The target was the DinB-like domain-containing protein from Fictibacillus, and the binder was a minibinder of 74 residues.

Target sequence: MEEGLSLYQDILLKQLAAFRHNTLSVVEGVTEEMADIVPEGFNNNIRWQLGHIYLDQYDWLYHKINEDSPVPKHYRELFGYGTRPSDWKLSPPTLDELKNRLADQVDHIKEHFGRRLDEELESPAELGMNTFAEILPRTFYHEGMHTGHIIALKKAMNAEQHASL

Starting binder, the first parent sequence: MENMTPEELLAEIQKTIDEIDTDDPAAKLMMEGMLEFFKMMVENGQNFKALMILYLQSLRQVRDGEAEYEDFLN

In silico complex, binder last:
Amino acid sequence: MEEGLSLYQDILLKQLAAFRHNTLSVVEGVTEEMADIVPEGFNNNIRWQLGHIYLDQYDWLYHKINEDSPVPKHYRELFGYGTRPSDWKLSPPTLDELKNRLADQVDHIKEHFGRRLDEELESPAELGMNTFAEILPRTFYHEGMHTGHIIALKKAMNAEQHASL
Amino acid sequence: MENMTPEELLAEIQKTIDEIDTDDPAAKLMMEGMLEFFKMMVENGQNFKALMILYLQSLRQVRDGEAEYEDFLN
């Protein structure tokens, strides 16, 4: 039987798209110069945060299946766990590249996982999650946390500019 | 908790952030940034109530000394 998406699968994919749209809205007006600022008390910047959201989304979806992730190999060195802009040895991507990849990632997930959301993994992911449908909301949480960090970075930059007046 | 409206959850999240005593101003800004992101979603009519409940529970663990906020930084 070749049926379309179930109602709840459609809701999850719409939530994915809405969540990513909100993330991209938060970075409207961020310039290349702003993206590289590491304010006092922070260990990273907006460029790192966007790359990390992109990398982590694919890491959650691909780490329990025998398929190659679309993540560029150098992104892990730039944006992986424990990395920071001060340690970068490679030129990071532009904001336009990151924004385009973040937008395109939604389409990729819909195309490659949208009919597989209820597939059970052979071994559980972290926290006992057994399906892609259980993984996706966790990735929304992770994205929300890092987008909240972007909001914090923007506020810290504004506070430093006003304090220098 | 599951009986709270989204607006009541936002208020409870703010209250819990205010109760967390930290010397790290960046951590405070990050906690408030995630709350601001949820406020934007509620204002847009988007339903992510389960994520707000999860965040509130995580913040209560930090407030009560059962978790460190640094666990959320990367």

Both the complexes and the binding outcomes described here were computed from models of target and binder together; none of them was measured.

The first mutant, Tyr55Phe/Ser58Tyr, altered two positions on the third helix of the binder, and would presumably show much weaker binding than the parent sequence. Tyr55 had packed against Tyr141 of the target, while Ser58 had only grazed the same residue. In the mutant neither Phe55 nor Tyr58 kept a steady contact with the target, and Met34 of the binder also lost its packing on Tyr141. The aromatic ring retained at position 55 was evidently not enough to hold this contact, although the two mutations cannot be judged separately. The parent sequence was kept.

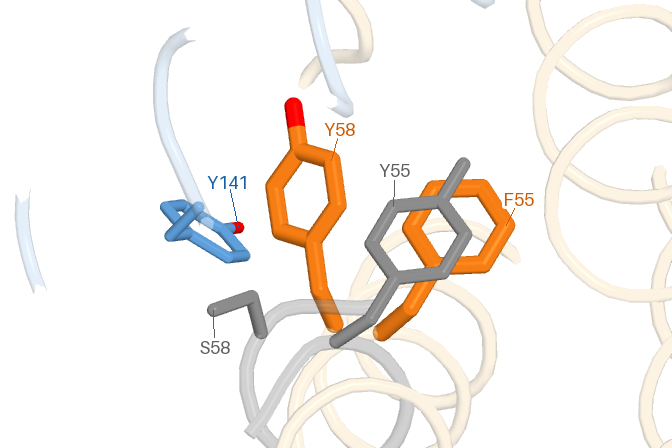
Close-up of Tyr55Phe and Ser58Tyr beside target residue Tyr141, with the old side chains in gray, the new ones in orange and the target in blue. Dashes in these pictures mark polar contacts in a single prediction; the discussion ignores those that don't recur across predictions.

The next mutant was Met40Ile/Phe48Val, with one mutation on the second helix and one in the loop that follows it. Per the model, it probably left recognition of the target about as it was. Met40 had packed on Asn22 and Val26 of the target, whereas Ile40 made only slight contact with Asn22. Phe48 had packed on Gln15 and Phe19, and the smaller Val48 retained Phe19 alone. Binder residues Met41 and Gln46 picked up new packing on Asn22 and Ala18, which may have offset these losses. With no predicted gain, the mutations were not carried forward.

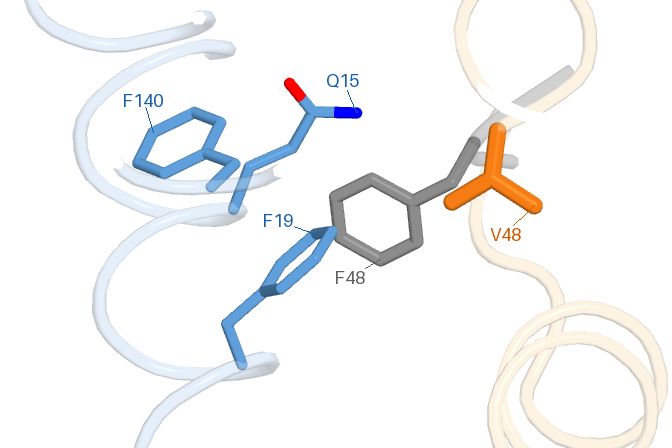
Close-up of Phe48Val with target residues Gln15, Phe19 and Phe140.

Met30Phe/Leu73Glu placed a larger aromatic residue on the second helix and an acidic one on the fourth. Predicted binding to the target was, tentatively, much reduced. Phe30 kept the packing of Met30 on Phe42 and His149 of the target and added Ala152. Glu73 lay loosely near Asn44, Trp48, His52 and His146, where Leu73 had only brushed His149. Elsewhere, Leu29 of the binder lost Ala152 and Met34 lost Tyr141. The bulk of Phe30 may have displaced its neighbors, but the contribution of each mutation remained unresolved. The parent sequence stood.

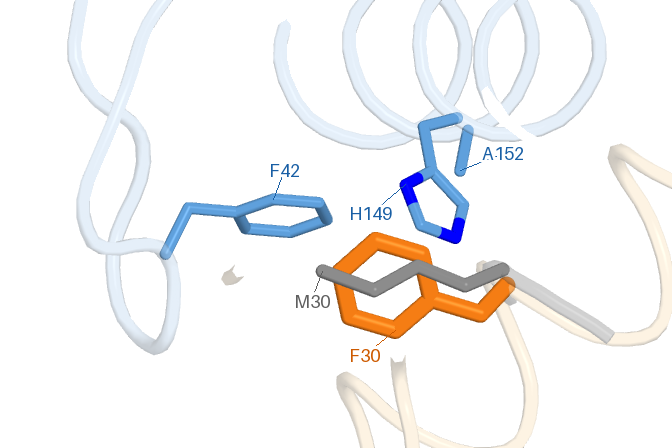
Close-up of Met30Phe with target residues Phe42, His149 and Ala152.

The mutant Glu36Asp/Phe37Leu/Met41Phe was then tried on the second helix; binding to the target dropped sharply, per the model. Asp36 preserved both the packing on Ile151 and the salt bridge with Lys155 of the target. Phe41 kept Phe19 and gained Asn22. The main loss was at position 37, where Phe had packed on Phe19, Asn22, Thr23, Val26, Gly144, Thr147 and Ile151, and Leu touched only Gly144 and Thr147. The smaller side chain probably filled this site less well, though it was not tested alone here. None of the three mutations was retained.

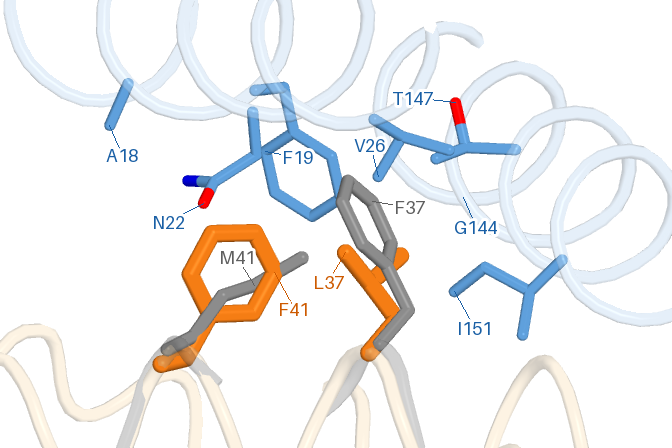
Close-up of Phe37Leu and Met41Phe with target residues Ala18, Phe19, Asn22, Val26, Gly144, Thr147 and Ile151.

A further change was made to the binder: Ser58His/Gln61Met on the third helix, together with Asn74Arg at the C-terminal end. The predicted outcome for binding was an improvement. His58 both packed on Tyr141 of the target and hydrogen-bonded to it, where Ser58 had scarcely made contact. Residue 61 had no steady contact before or after its mutation, and Arg74 packed on Tyr81 as Asn74 had done. The backbone of Leu73 also gained a hydrogen bond to His146. The new contact at Tyr141 is a plausible source of the gain, but the mutations were not separated. All three were carried forward into a new parent sequence.

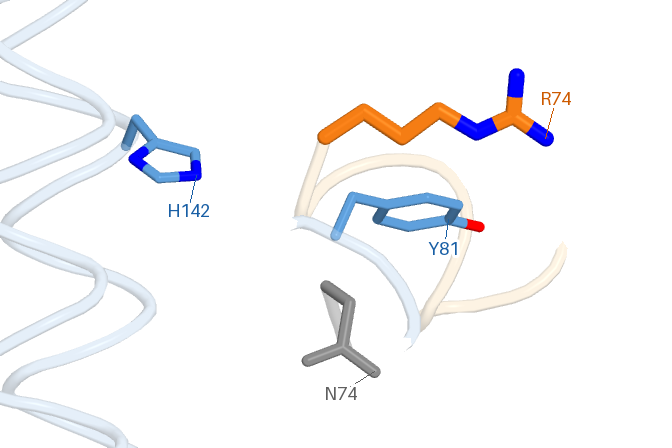
Close-up of Asn74Arg with target residues Tyr81 and His142, the old binder being laid onto the new pose.

Against this parent sequence, the effect of Leu29Gly/Phe37Val on predicted binding was negative. Both positions lie on the second helix. Leu29 had packed on Ala152, Lys155 and Ala156 of the target, and Gly29, which has no side chain, made only marginal contact with Gly148 and Ala152. Phe37 had reached seven target residues, but Val37 packed on Thr147 alone. Lost hydrophobic bulk at both positions is the likely reason, in proportions that cannot be assigned. The parent sequence was unchanged.

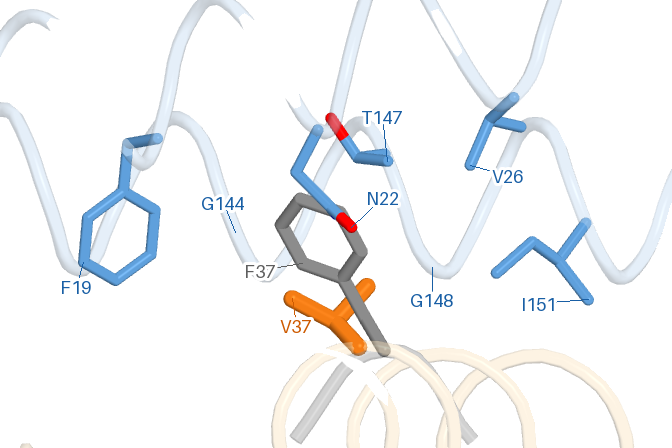
Close-up of Phe37Val with target residues Phe19, Asn22, Val26, Gly144, Thr147, Gly148 and Ile151.

The Met40Ile/Tyr55Arg/Arg74Glu mutant would presumably show binding on par with the parent sequence. Ile40 made only slight contact with Asn22 and Val26 of the target, where Met40 had packed on Asn22. Arg55 still packed on Tyr141 and added a hydrogen bond to it. Glu74 lost the packing of Arg74 on Tyr81, and the backbone hydrogen bond from Leu73 to His146 disappeared, while Tyr69 of the binder gained one to His149. The gains and losses may have roughly canceled. These mutations were not adopted.

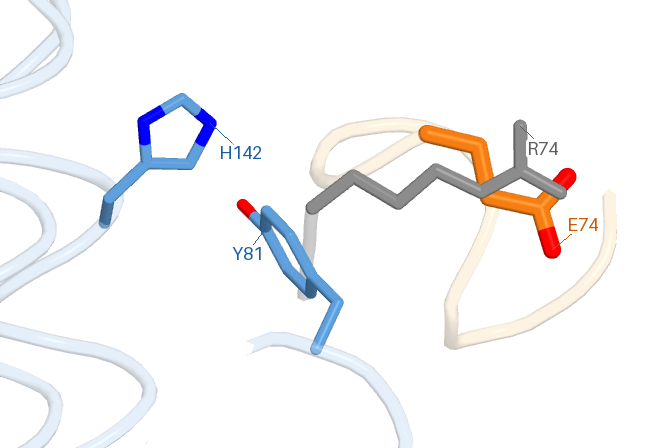
Close-up of Arg74Glu with target residues Tyr81 and His142.

Gln46Arg/Asn47His changed two adjacent residues in the loop between the second and third helices and, per the model, probably impaired recognition of the target severely. Gln46 had hydrogen-bonded to Asn22 of the target; Arg46 packed on Ala18 instead. The backbone of residue 47 had hydrogen-bonded to Gln15, and His47 had no steady contact. New contacts from Tyr69 and Leu73 to His149 did not prevent the predicted decline. The loss of two polar contacts in the loop may account for it. The parent sequence was kept.

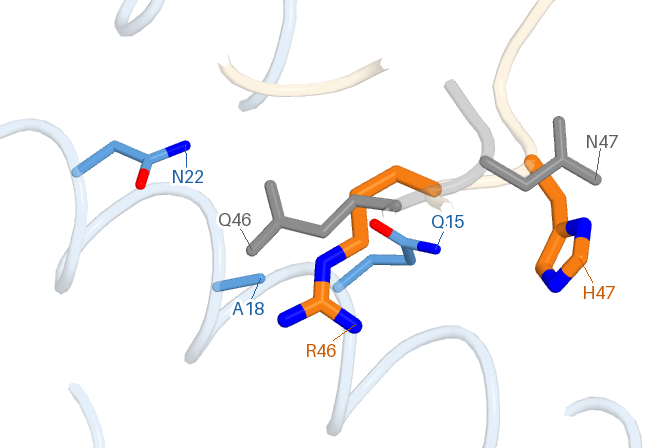
Close-up of Gln46Arg and Asn47His with target residues Gln15, Ala18 and Asn22.

The mutant Met34Lys/Met41Arg/His58Gln introduced two basic residues on the second helix and an amide on the third. Predicted binding to the target was, tentatively, greatly reduced. In the parent sequence, Met34 packed on Tyr141, Gly144 and Met145 of the target, Met41 on Phe19, and His58 both packed on and hydrogen-bonded to Tyr141. The model did not settle on a dependable placement for the mutant, so its new contacts cannot be read. Charge placed against largely hydrophobic surroundings is a reasonable suspect. Nothing was carried forward.

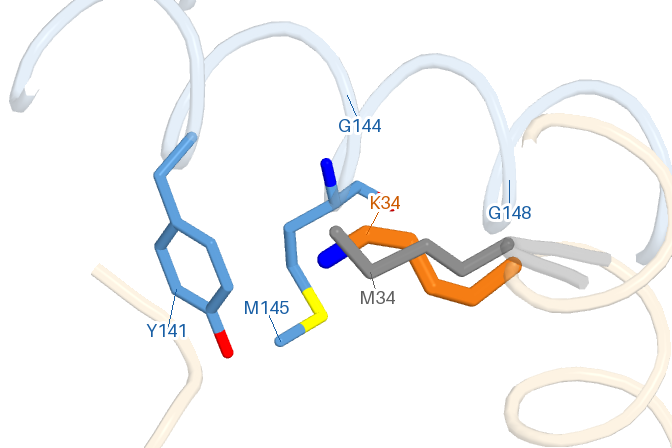
Close-up of Met34Lys with target residues Tyr141, Gly144, Met145 and Gly148.

Met30Ala/Leu73Met was tried next; binding to the target rose, per the model. On the second helix, Met30 had packed on Phe42 and His149 of the target, and Ala30 made only slight contact with Gly148, His149 and Ala152. On the fourth helix, Met73 kept the packing of Leu73 on Met145 and His146 and extended it to His149. Its backbone hydrogen-bonded to His142 as well as His146. The longer, flexible Met side chain may have helped, but the share due to Ala30 is unknown. Both mutations entered the new parent sequence.

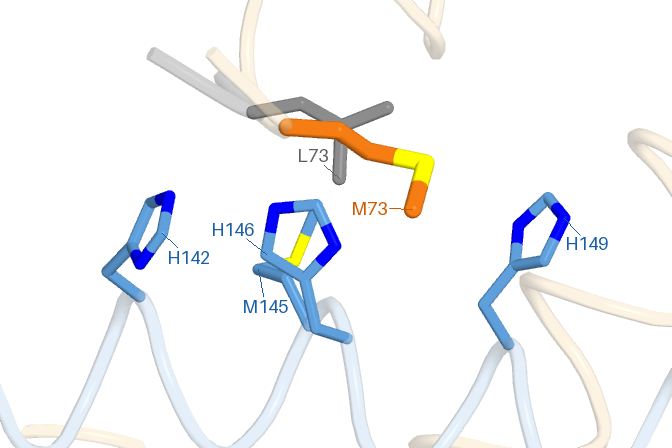
Close-up of Leu73Met with target residues His142, Met145, His146 and His149.

Another change was made to the binder: Gly33Ala on the second helix and Tyr69Phe on the fourth. The predicted outcome for binding was a steep decline. Gly33 had lain close to Gly148 and Ile151 of the target without firm packing, and Tyr69 had packed on Met145. No reliable arrangement emerged for the mutant, so the contacts do not explain the result. The added methyl group at position 33 and the missing hydroxyl at position 69 are both possible causes. The parent sequence remained.

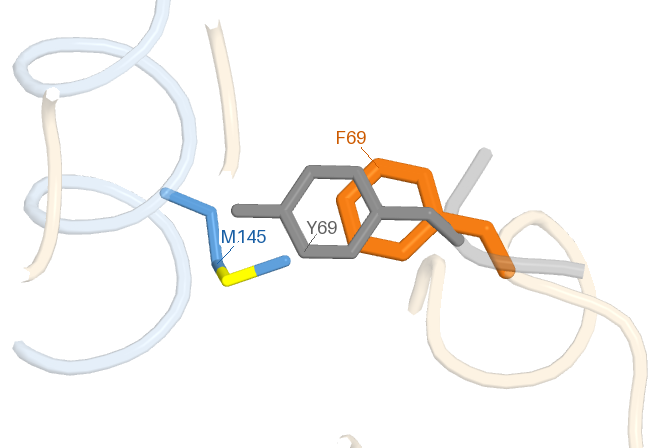
Close-up of Tyr69Phe with target residue Met145, the variant being laid onto the earlier design's pose.

The effect of Ala26Arg/Met34Arg/Phe37Tyr, all on the second helix, on predicted binding was strongly negative. The Arg26 side chain gained a hydrogen bond to the backbone of Glu40 of the target, a salt bridge with Glu160 and packing on Glu40 and Gly41. Arg34 hydrogen-bonded to the backbone of Met145 but lost Tyr141 and Gly144. Tyr37 lost Phe19, Thr23 and Val26, and both Tyr55 and His58 of the binder came away from Tyr141. The new polar contacts apparently did not repay these losses. The mutations were set aside.

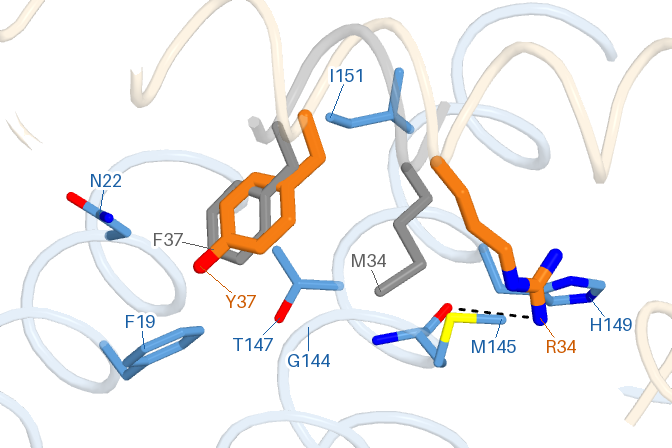
Close-up of Phe37Tyr and Met34Arg with target residues Phe19, Asn22, Gly144, Met145, Thr147, His149 and Ile151.

The Phe37Leu/Phe38Leu mutant would presumably show binding similar to that of the parent sequence. Phe38, on the second helix, had no steady contact with the target, and neither did Leu38. Leu37 kept Asn22, Gly144 and Thr147 of the target but lost Phe19, Thr23, Val26 and Ile151. The contacts alone would have suggested a decline; Leu is still hydrophobic, which may have limited the cost. The parent sequence was not replaced.

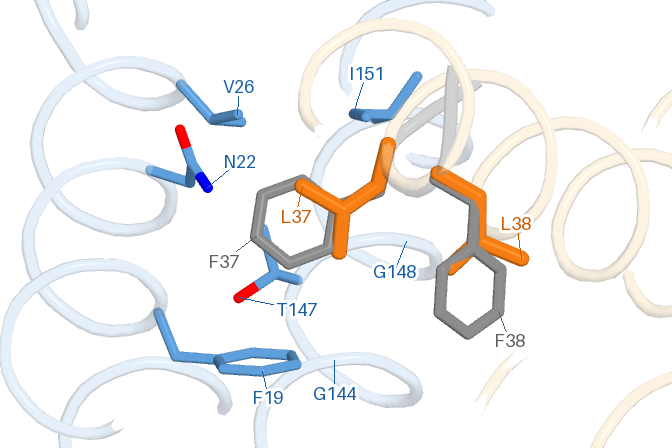
Close-up of Phe37Leu and Phe38Leu with target residues Phe19, Asn22, Val26, Gly144, Thr147, Gly148 and Ile151.

Leu29Glu/Tyr69Arg put an acidic residue on the second helix and a basic one on the fourth and, per the model, probably impaired recognition of the target badly. Leu29 had packed on Ala152 and Lys155 of the target, and Tyr69 on Met145. The modeled mutant again lacked a trustworthy placement, leaving its contacts undefined. Replacing two packing side chains with charged ones may have been unfavorable, even with Lys155 near Glu29. Neither mutation was kept.

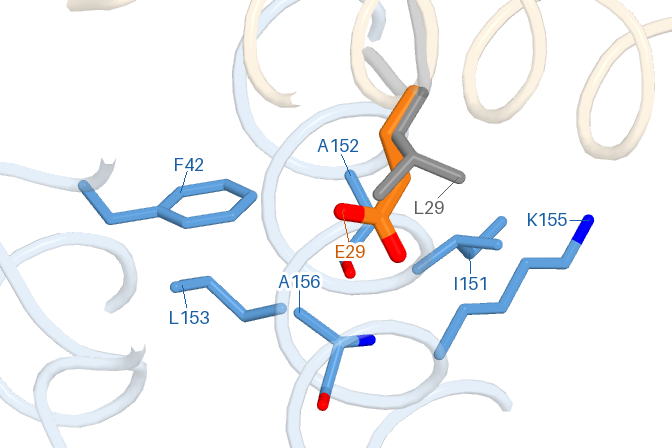
Close-up of Leu29Glu with target residues Phe42, Ile151, Ala152, Leu153, Lys155 and Ala156, the variant being laid onto the earlier design's pose.

With Pro25Lys/Ala50Phe, predicted binding to the target was, tentatively, unchanged. Residue 25, at the second helix, had no steady contact with the target as either Pro or Lys. Ala50, on the third helix, had none either, but Phe50 packed on Pro137. This additional hydrophobic contact was apparently worth little overall. The parent sequence was retained.

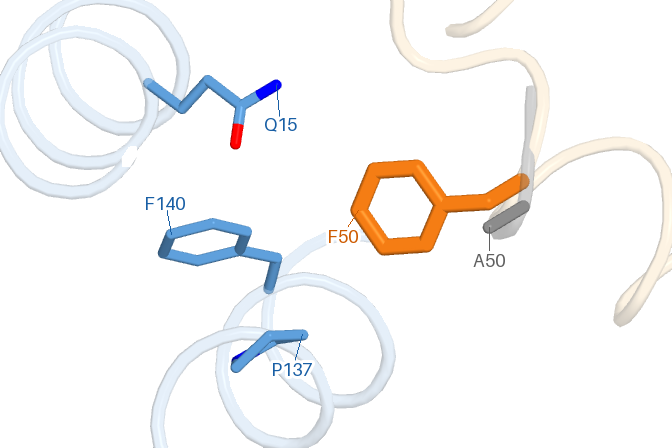
Close-up of Ala50Phe with target residues Gln15, Pro137 and Phe140.

Phe37Ile/Arg74Ile was tried; binding to the target fell markedly, per the model. Ile37 packed only on Thr147 and Ile151 of the target. Ile74 still packed on Tyr81 and gained a backbone hydrogen bond to Arg138, but the side-chain hydrogen bond of Arg74 to Tyr81 was lost. Gln46 of the binder also lost its hydrogen bond to Asn22, and Leu51 its packing on Phe140. The poorer fill at position 37 probably contributed, alongside the change at position 74. Neither mutation was adopted.

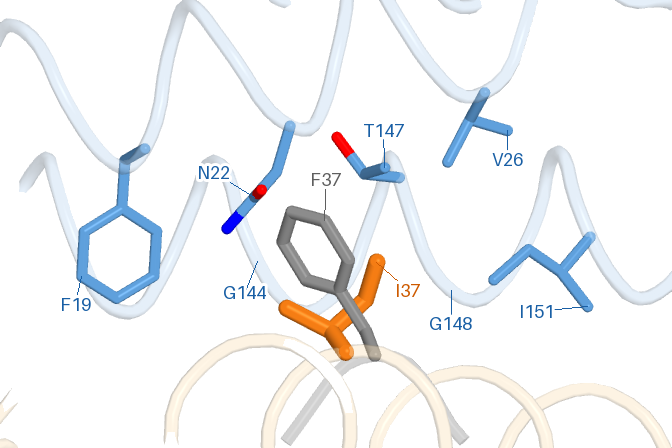
Close-up of Phe37Ile with target residues Phe19, Asn22, Val26, Gly144, Thr147, Gly148 and Ile151.

A change was then made at three positions of the binder: Glu36Leu/Phe37Leu/Tyr55Ala. The predicted outcome for binding was a large decline. Leu36 still packed on Ile151 of the target but could not form the salt bridge with Lys155. Leu37 lost Phe19, Thr23, Val26 and Ile151, and Ala55 kept Tyr141 but lost Met145. The missing charge at position 36 may have mattered, since Leu37 had been tolerated beside Leu38, but the smaller residue at position 55 is an equally open explanation. The parent sequence was kept.

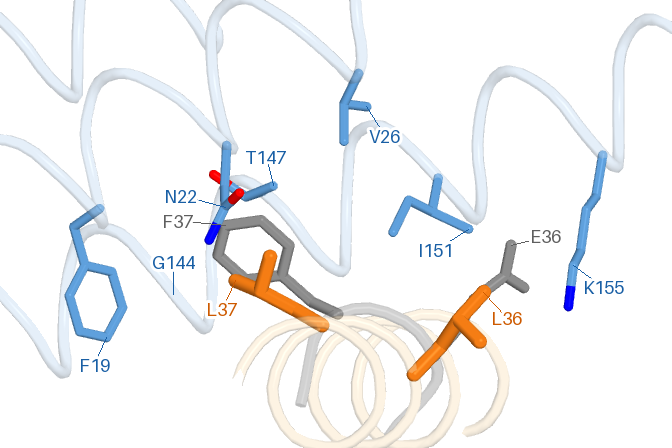
Close-up of Phe37Leu and Glu36Leu with target residues Phe19, Asn22, Val26, Gly144, Thr147, Ile151 and Lys155.

The effect of Leu29Ala/Phe48Gln/Leu51Phe on predicted binding was neutral. Ala29 made only slight contact with Ala152 of the target. Gln48 exchanged packing on Gln15 for a hydrogen bond to it and kept Phe19. Phe51, on the third helix, retained Phe19, Phe140 and Tyr141 and added Pro137. The gains at positions 48 and 51 may have offset the loss at position 29. The mutations were not carried forward.

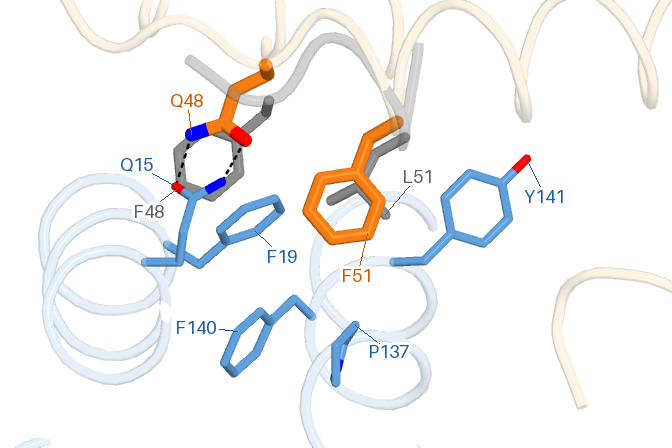
Close-up of Leu51Phe and Phe48Gln with target residues Gln15, Phe19, Pro137, Phe140 and Tyr141.

The best design overall was therefore the parent sequence that had stood since Met30Ala/Leu73Met. It differed from the starting binder by Met30Ala, Ser58His, Gln61Met, Leu73Met and Asn74Arg, and was predicted to bind better than that binder.

Final binder: MENMTPEELLAEIQKTIDEIDTDDPAAKLAMEGMLEFFKMMVENGQNFKALMILYLQHLRMVRDGEAEYEDFMR

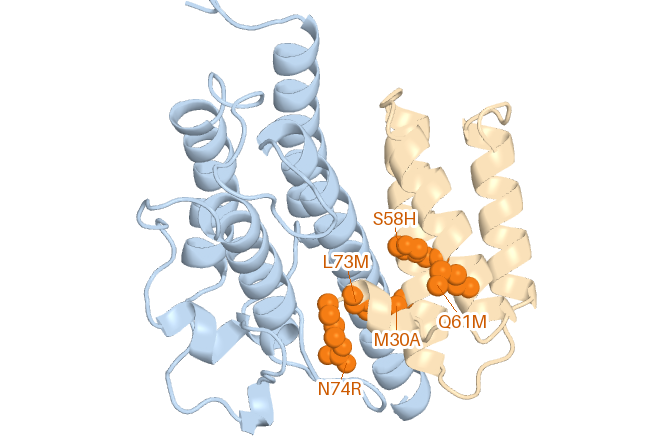
The whole final complex, with the target in pale blue, the binder in pale orange and the side chains that differ from the start as orange spheres.

Taken together, the predictions favor a binder whose second helix presents a large hydrophobic side chain at position 37, toward Phe19, Asn22, Val26, Gly144, Thr147 and Ile151 of the target. Phe was never surpassed there; Leu was matched to it once, beside Leu38, and Val, Ile and Tyr appeared only in weaker mutants. Nearby, Met34 and Leu29 suit hydrophobic packing, and charged replacements are best avoided, although they were always tested in company. Glu36 is worth keeping for its salt bridge with Lys155. Around Tyr141, His58 is favored, while position 55 accepted Arg in one neutral combination. Gln46 and Asn47 are best left in place for their polar contacts with Asn22 and Gln15. On the fourth helix, Met73 is favored and Tyr69 is better left alone, while Arg74 can reach Tyr81. Positions 40, 48 and 51 tolerated the substitutions tried. Since most mutations were made together, these preferences remain provisional.